# Designing a helical minibinder against HPr

The binder covers a largely hydrophobic patch on the phosphocarrier protein HPr from a Planctomycetota bacterium. Leucine and methionine side chains project from a short helix, with a glutamate among them and strand and loop residues alongside.

Target sequence: MPRIERSVTISNKMGLHARPSTAIAGAAGNFSSQVWLEKEGLSVDAKSVLELLMLAAECGSTVTISAEGDDAEAAVDAIVSLIESRFGELDVDV

Starting binder, a 93-residue miniprotein: GDVEEAERSKAKFARFARRLLRRAEGSESPEELEAIIEEAWQRAKRVLKKILEKIGDSDELWEIFDEVMAIFLELRRKLRRLLERARRRRAAQ

The predicted pose of the binder on its target:
């Protein structure tokens, strides 16, 4: 199975804190593929809220999303969309 | 209470991190250093999981969570430098 990868920049003010990490884990959990996020050599399970928090991705950080499995492209698309939508945060006035 | 327990867990993790780093500084084996990095990851996960389970909306518990995270990330950075040095020395032989 080919590995699908895409890089995206975290642009929400608080970065991958509790709410964004929960949203990513929930979205990744809808897919059968294995899904990872990587920053600066640390790769974490995208289906684990705790591991996502441990990535400590701040606003402005570039992360790489990768997935392997039958629905890998859809999984990457869903997570990229969440990050690019800034997780629906209403207080993104910078 | 939960804040005092989390502070004790942080202090214990800080002592663990110092001991682990001293062990790593005494090693030139990439394999041993890789195992040490994994040990650090697994211990950090256990400590942070316990705090996260109690965290709710507590600003104090989130601050402690972040402090443990900072200790872990600094430890990981140092361990990775030692691993890279060990790998370069092996490759030079």
């Amino acid at each position: 199975m080919p590995r699908i990868e895409r890089s995206v920049t975290i642009s929400n003010k608080m970065g991958l804190h509790a709410r964004p990490s929960t949203a990513i884990a929930g979205a990744a959990g809808n897919f059968s593929s294995q899904v990872w996020l990587e920053k600066e050599g640390l790769s974490v399970d995208a289906k684990s809220v705790l591991e996502l928090l441990m990535l400590a991705a701040e606003c402005g950080s570039t992360v790489t999303i990768s997935a392997e499995g039958d629905d890998a492209e859809a999984a990457v698309d869903a997570i990229v969309s969440l990050i690019e939508s800034r997780f629906g945060e209403l207080d993104v006035d910078v | 209470g939960d804040v005092e327990e989390a502070e004790r867990s942080k202090a214990k993790f800080a002592r663990f991190a110092r001991r682990l780093l001293r062990r790593a500084e005494g090693s030139e084996s990439p394999e041993e250093l890789e195992a040490i990095i994994e040990e650090a990851w697994q211990r950090a996960k256990r400590v942070l999981k316990k705090i996260l389970e109690k965290i709710g909306d507590s600003d104090e518990l989130w601050e402690i969570f972040d402090e443990v995270m900072a200790i872990f990330l600094e430890l990981r950075r140092k361990l990775r430098r030692l691993l890279e040095r060990a790998r370069r020395r092996r490759a030079a032989q």

The binder's second and third helices face this patch, which centres on target Leu50, Leu53 and Met54. All structures and shifts in binding described here come from computation, not experiment. Each variant changes the binder and is compared with the working design, the best one so far.

## 1. Trp41→Met

Binder Trp41, in helix 2, lies against target Leu42, Val44, Glu51 and Met54. With methionine here, the prediction is a worse binder. No reliable bound arrangement emerges, perhaps because a slender, flexible chain cannot replace the broad indole ring.

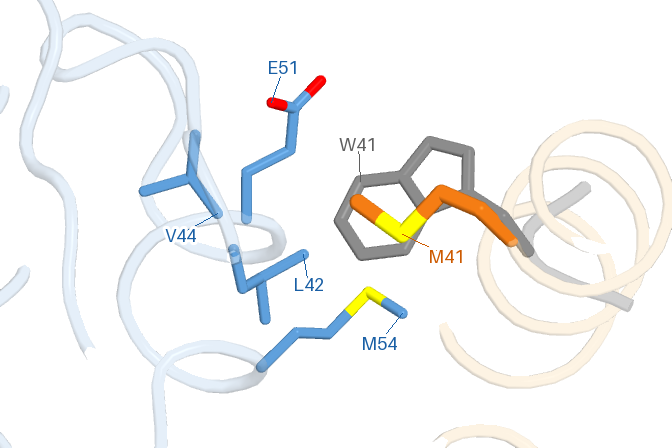
Trp41→Met beside target Leu42, Val44, Glu51 and Met54, with the old side chain gray, the new one orange and target residues blue. Dashes in these pictures mark polar contacts in a single prediction; the text goes by what most predictions agree on, which may be fewer bonds.

## 2. Trp41→Lys + Lys45→Met

One turn from Trp41, binder Lys45 touches target Leu50 and Met54 and forms a salt bridge with Glu51. If both changes were made, binding would probably be severely compromised. The model cannot place this variant with confidence. The pair puts a charge at a hydrophobic site and removes the salt bridge, and either could be costly.

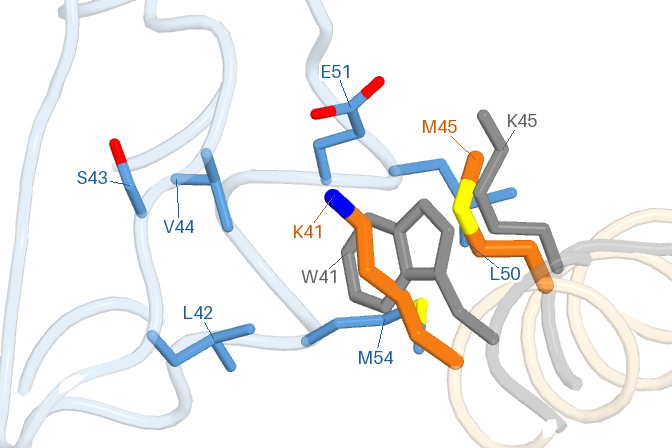
Trp41→Lys + Lys45→Met near target Leu42, Val44, Leu50, Glu51 and Met54.

## 3. Phe72→Trp

Binder Phe72, in helix 3, rests on target Met54. Introducing tryptophan improves predicted binding, and this variant becomes the working design. The new ring keeps that contact and adds a hydrogen bond to the Met54 backbone, a likely benefit of the indole NH that phenylalanine lacks. Binder Arg76 shifts its hydrogen bond from the backbone of target Gly41 to that of Glu40, while binder Leu52 loses target Leu53.

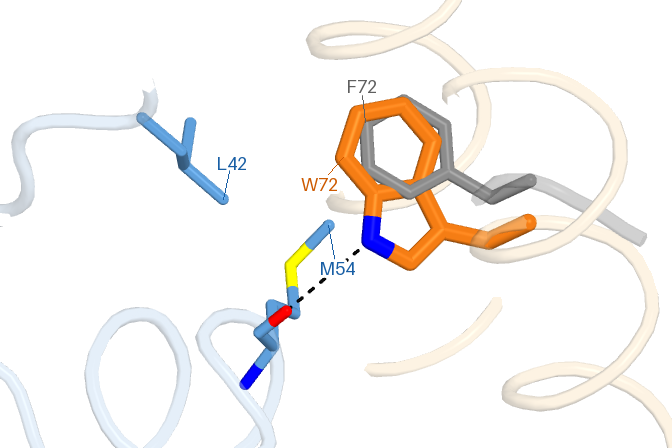
Phe72→Trp beside target Leu42 and Met54.

## 4. Lys49→Leu

Binder Lys49, in helix 2, leans on target Leu50. Think of leucine here as a predicted downgrade. It still touches Leu50, so the contacts do not explain the loss.

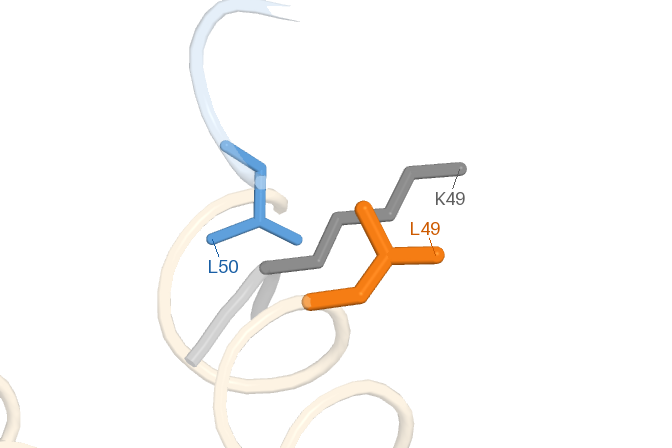
Lys49→Leu beside target Leu50.

## 5. Arg80→Ser

Binder Arg80, in helix 3, grazes target Glu40 and Gly41. The calculation flags serine as a possible affinity loss. It makes no lasting target contact, although binder Arg76 gains a hydrogen bond to the backbone of target Lys39. A long, positive side chain near Glu40 may help even with little direct contact.

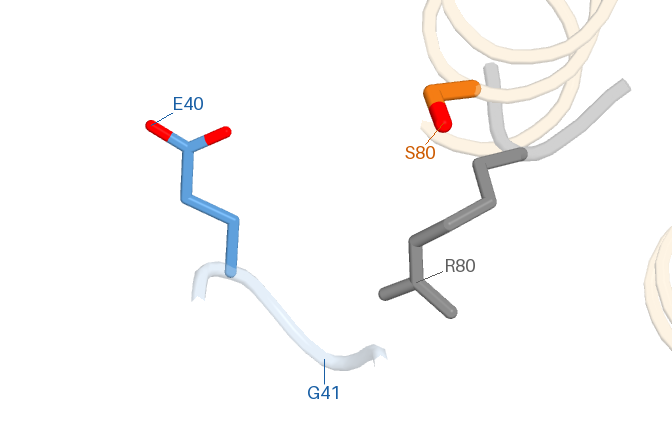
Arg80→Ser near target Glu40 and Gly41.

## 6. Ala44→Met

Binder Ala44, in helix 2, only brushes target Met54. Methionine gives a much worse binder in the prediction. Its placement on the target becomes uncertain, which suggests too little room for a long side chain.

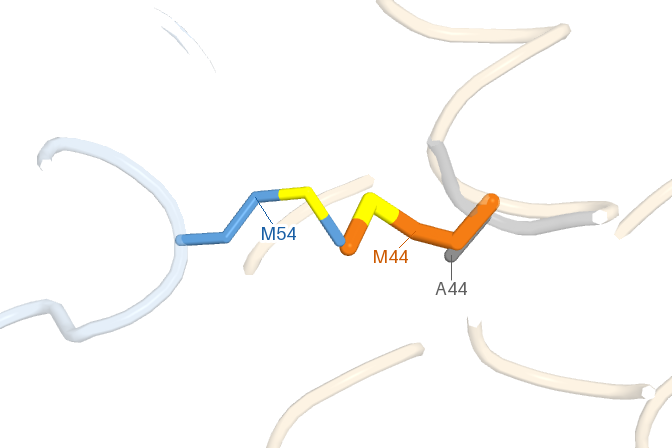
Ala44→Met near target Met54, with the variant superimposed on the earlier design's pose.

## 7. Trp41→Tyr

Binder Trp41 spans the target's strand residues Leu42 and Val44 and its helical Glu51 and Met54. With tyrosine in its place, binding would probably be weakened. Tyrosine keeps the hydrophobic partners and hydrogen-bonds to Glu51, but binder Arg76 loses its bond to the target Glu40 backbone. As with methionine, a smaller side chain may cover this site less well.

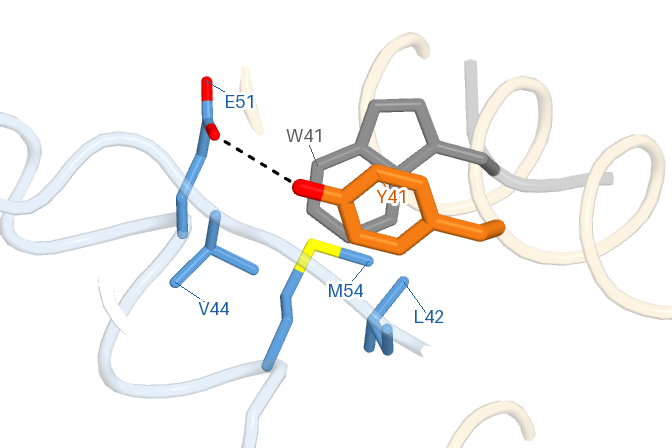
Trp41→Tyr beside target Leu42, Val44, Glu51 and Met54.

## 8. Phe65→Thr

Binder Phe65, in helix 3, covers target Leu50 and Leu53. Threonine sharply impairs predicted binding. It touches target Ala18 instead, as does binder Trp62, and binder Arg76 loses its bond to the target Glu40 backbone. Threonine is probably too short and polar to shield the leucines.

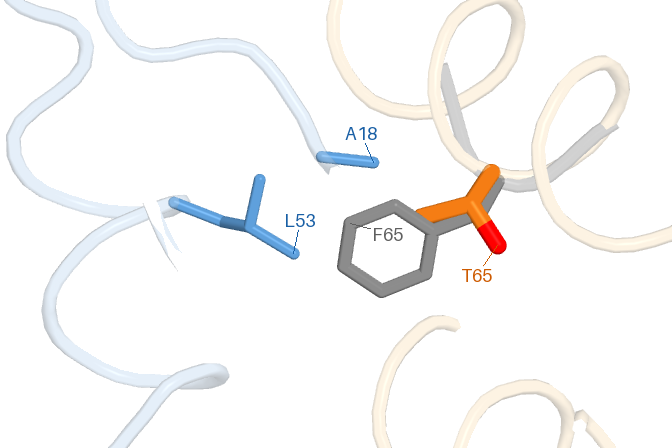
Phe65→Thr near target Ala18 and Leu53, with the old binder superimposed on the new pose.

## 9. Leu48→Ile

Binder Leu48, in helix 2, meets target Met54. Isoleucine counts as a downgrade to predicted binding. It reaches both Met54 and Leu50, but binder Phe65 loses its contact with target Leu50. Branching closer to the backbone may disturb the fit of neighbouring side chains.

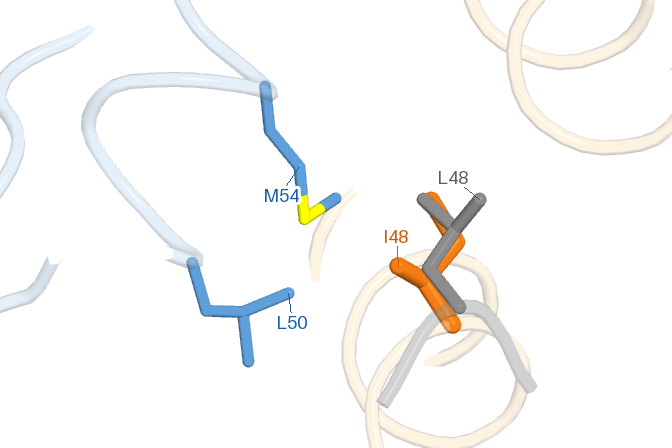
Leu48→Ile beside target Leu50 and Met54.

## 10. Ser9→Gly + Glu53→Asp

Neither binder Ser9, in helix 1, nor binder Glu53, in helix 2, has a persistent target contact. The pair is flagged as a possible affinity gain, and both changes enter the working design. The new residues also stay clear of the target, while binder Trp62 regains contact with target Ala18. Any effect is presumably indirect and cannot be assigned to either change.

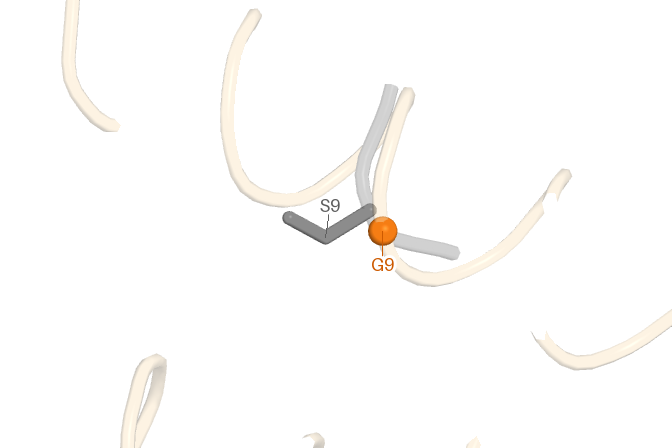
Ser9→Gly, with no target residue close enough to be drawn.

## 11. Trp41→Asn + Trp62→Phe

Binder Trp41 covers the patch around target Val44, and binder Trp62, in helix 3, touches target Ala18. Changing both yields a far worse predicted binder. No dependable docking is found. A small polar residue at position 41 could be enough to explain this, but the share due to Phe62 is unknown.

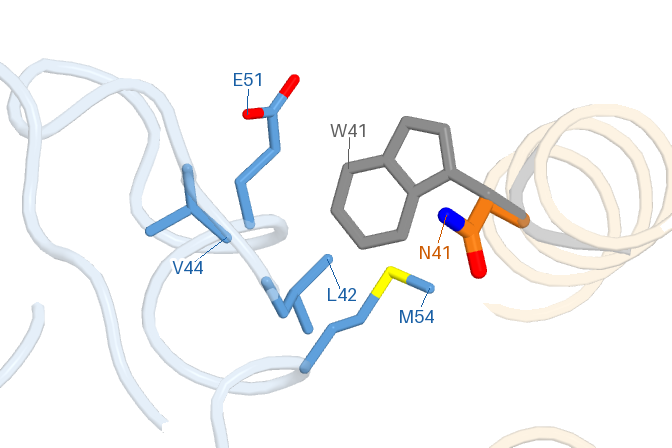
Trp41→Asn near target Leu42, Val44, Glu51 and Met54, with the variant superimposed on the earlier design's pose.

## 12. Leu73→Ser

Binder Leu73, in helix 3, sits against target Ala56 in a loop. If it became serine, binding would probably be improved, so the change joins the working design. Serine makes only a glancing contact with Ala56. Less bulk may ease the fit, though the contacts offer no clear explanation.

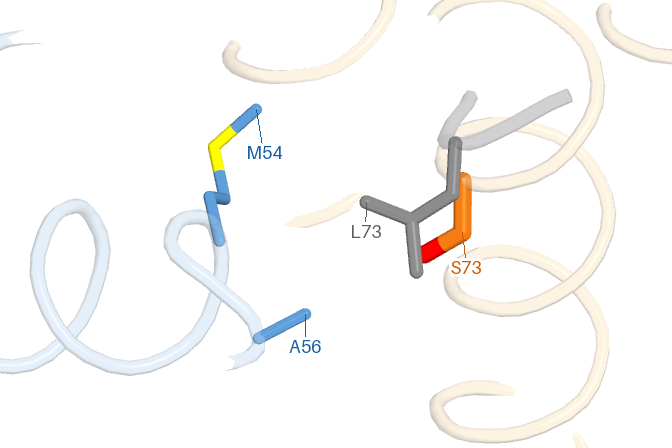
Leu73→Ser near target Met54 and Ala56.

## 13. Gln42→Arg + Arg46→Pro

Binder Gln42 and Arg46, in helix 2, make no sustained contact with the target. Introduced together, these changes impair predicted binding. Neither new residue engages the target. Proline may distort the helix that carries Trp41 and Lys45, although its effect is not isolated.

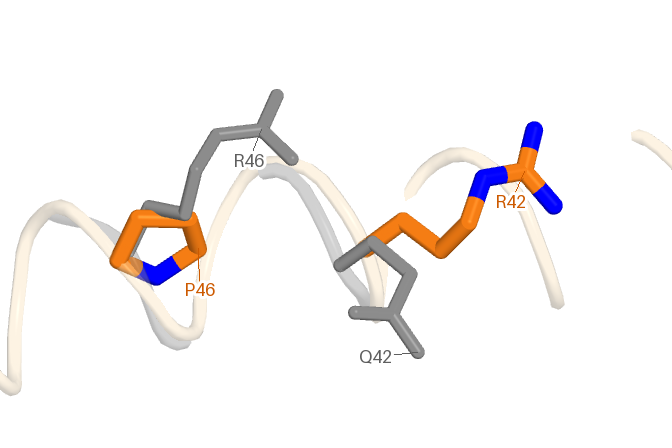
Gln42→Arg + Arg46→Pro, with no target residue near enough to be shown.

## 14. Trp41→Phe + Lys49→Gln

Binder Trp41 touches target Leu42, Val44, Glu51 and Met54, and binder Lys49 touches Leu50. Think of this pair as a large predicted downgrade. Both replacements keep those partners, but the binder shifts. Its Lys45 and Leu52 leave target Leu50, and its Trp62 leaves target Ala18. New contacts from binder Leu48, Trp72 and Arg76 apparently fail to compensate, and either change could be responsible.

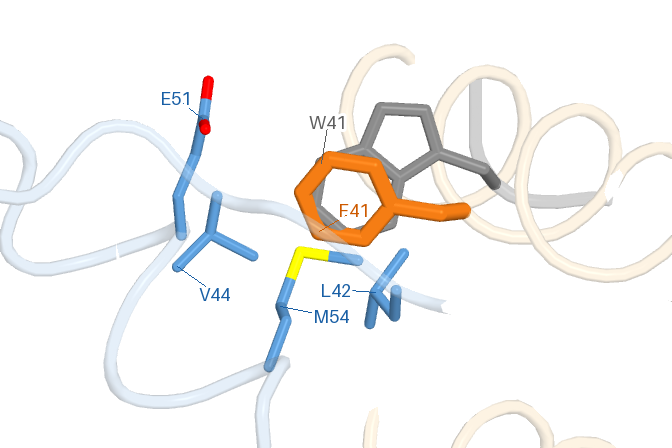
Trp41→Phe beside target Leu42, Val44, Glu51 and Met54.

## 15. Asp59→Pro + Arg76→Tyr

In helix 3, binder Asp59 has no regular target partner, while Arg76 touches target Leu42 and hydrogen-bonds to the Glu40 backbone. The calculation flags a possible affinity gain, and both changes are carried forward. Tyr76 lies against Leu42 and hydrogen-bonds to the backbone of target Glu40, Gly41 and Leu42. Binder Trp72 now reaches Leu42 too.

A rigid ring tipped with a hydroxyl plausibly suits this mix of hydrophobic surface and exposed backbone. Pro59 stays off the target but may also contribute, since proline is often comfortable near the start of a helix.

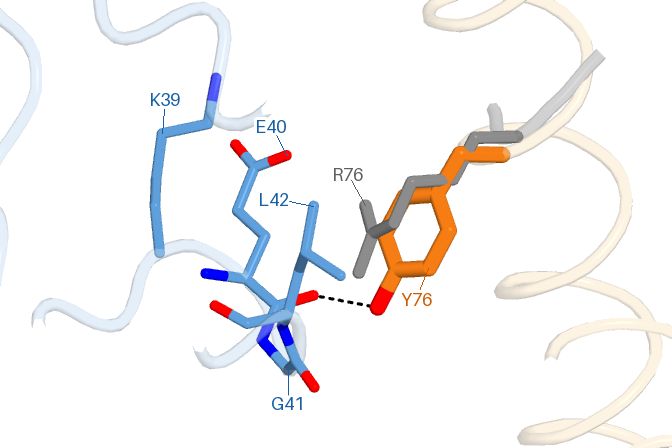
Arg76→Tyr beside target Lys39, Glu40, Gly41 and Leu42.

## 16. Phe65→Glu + Asp66→Glu

Binder Phe65 covers target Leu50 and Leu53, while binder Asp66 skims target His17. With glutamate at both positions, the prediction is a much worse binder. Glu65 retains only Leu53, and Glu66 still skims His17. Binder Leu52 gains target Leu53, but binder Met69 loses Met54, and Tyr76 loses its bonds to target Glu40 and Leu42. A charge against the leucines is the likelier cause, consistent with the threonine variant, though it is not tested alone.

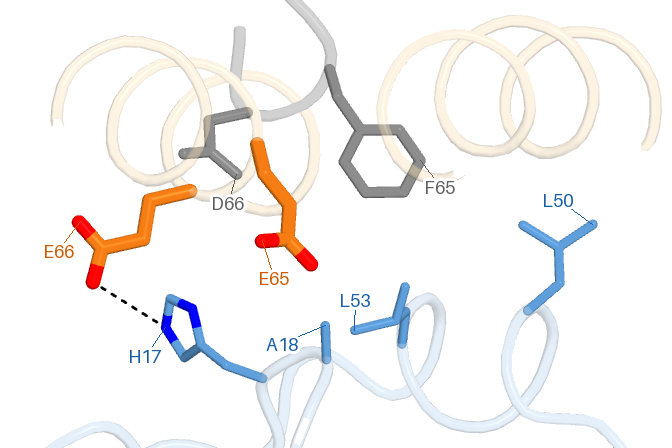
Phe65→Glu + Asp66→Glu near target His17, Ala18, Leu50 and Leu53.

## 17. Ala44→Val

Binder Ala44 lies at the edge of target Met54. If valine replaced it, binding would probably be greatly compromised. Valine adds no firmer contact, while binder Lys49 loses target Leu50 and binder Met69 loses target Leu53 and Ala56. As with methionine, extra bulk seems to disturb a tight fit.

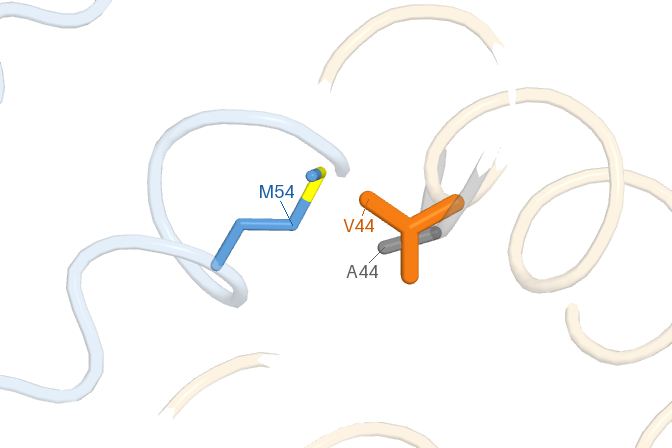
Ala44→Val beside target Met54.

## The resulting design

The best design is variant 15, which carries Ser9→Gly + Glu53→Asp + Asp59→Pro + Phe72→Trp + Leu73→Ser + Arg76→Tyr. It is predicted to bind far better than the starting binder, and its interface is modelled with confidence.

Final sequence: GDVEEAERGKAKFARFARRLLRRAEGSESPEELEAIIEEAWQRAKRVLKKILDKIGDSPELWEIFDEVMAIWSELYRKLRRLLERARRRRAAQ

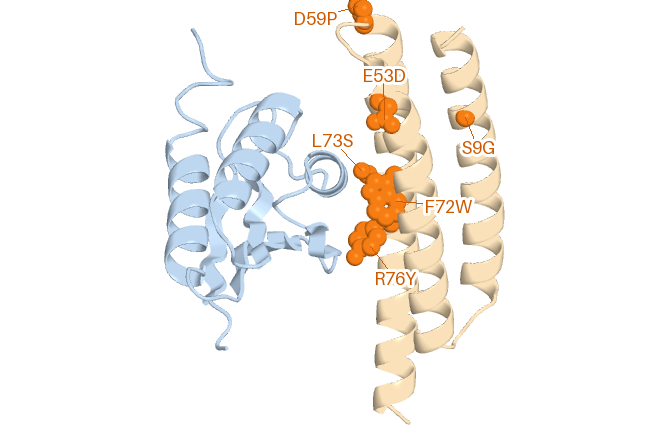
The final complex, with the target pale blue, the binder pale orange and side chains that differ from the start shown as orange spheres.

## What this target wants

The predictions favor hydrophobic cover over target Leu42, Val44, Leu50, Leu53 and Met54. On binder helix 2, that means the broad ring of Trp41, leucine at 48 and a small alanine at 44. Lys49 and Leu52 flank target Leu50, and Lys45 pairs with target Glu51.

On helix 3, Phe65 and Met69 supply hydrophobic bulk, and Trp62 reaches target His17 and Ala18. Aromatic residues that also hydrogen-bond to the target's backbone appear well suited to positions 72 and 76, with the clearest evidence for Trp72. Serine is favored over leucine at 73, and arginine over serine at 80.

The predictions argue against shrinking binder Trp41, enlarging Ala44, putting isoleucine at 48 or leucine at 49, making position 65 polar and, less certainly, placing proline within helix 2.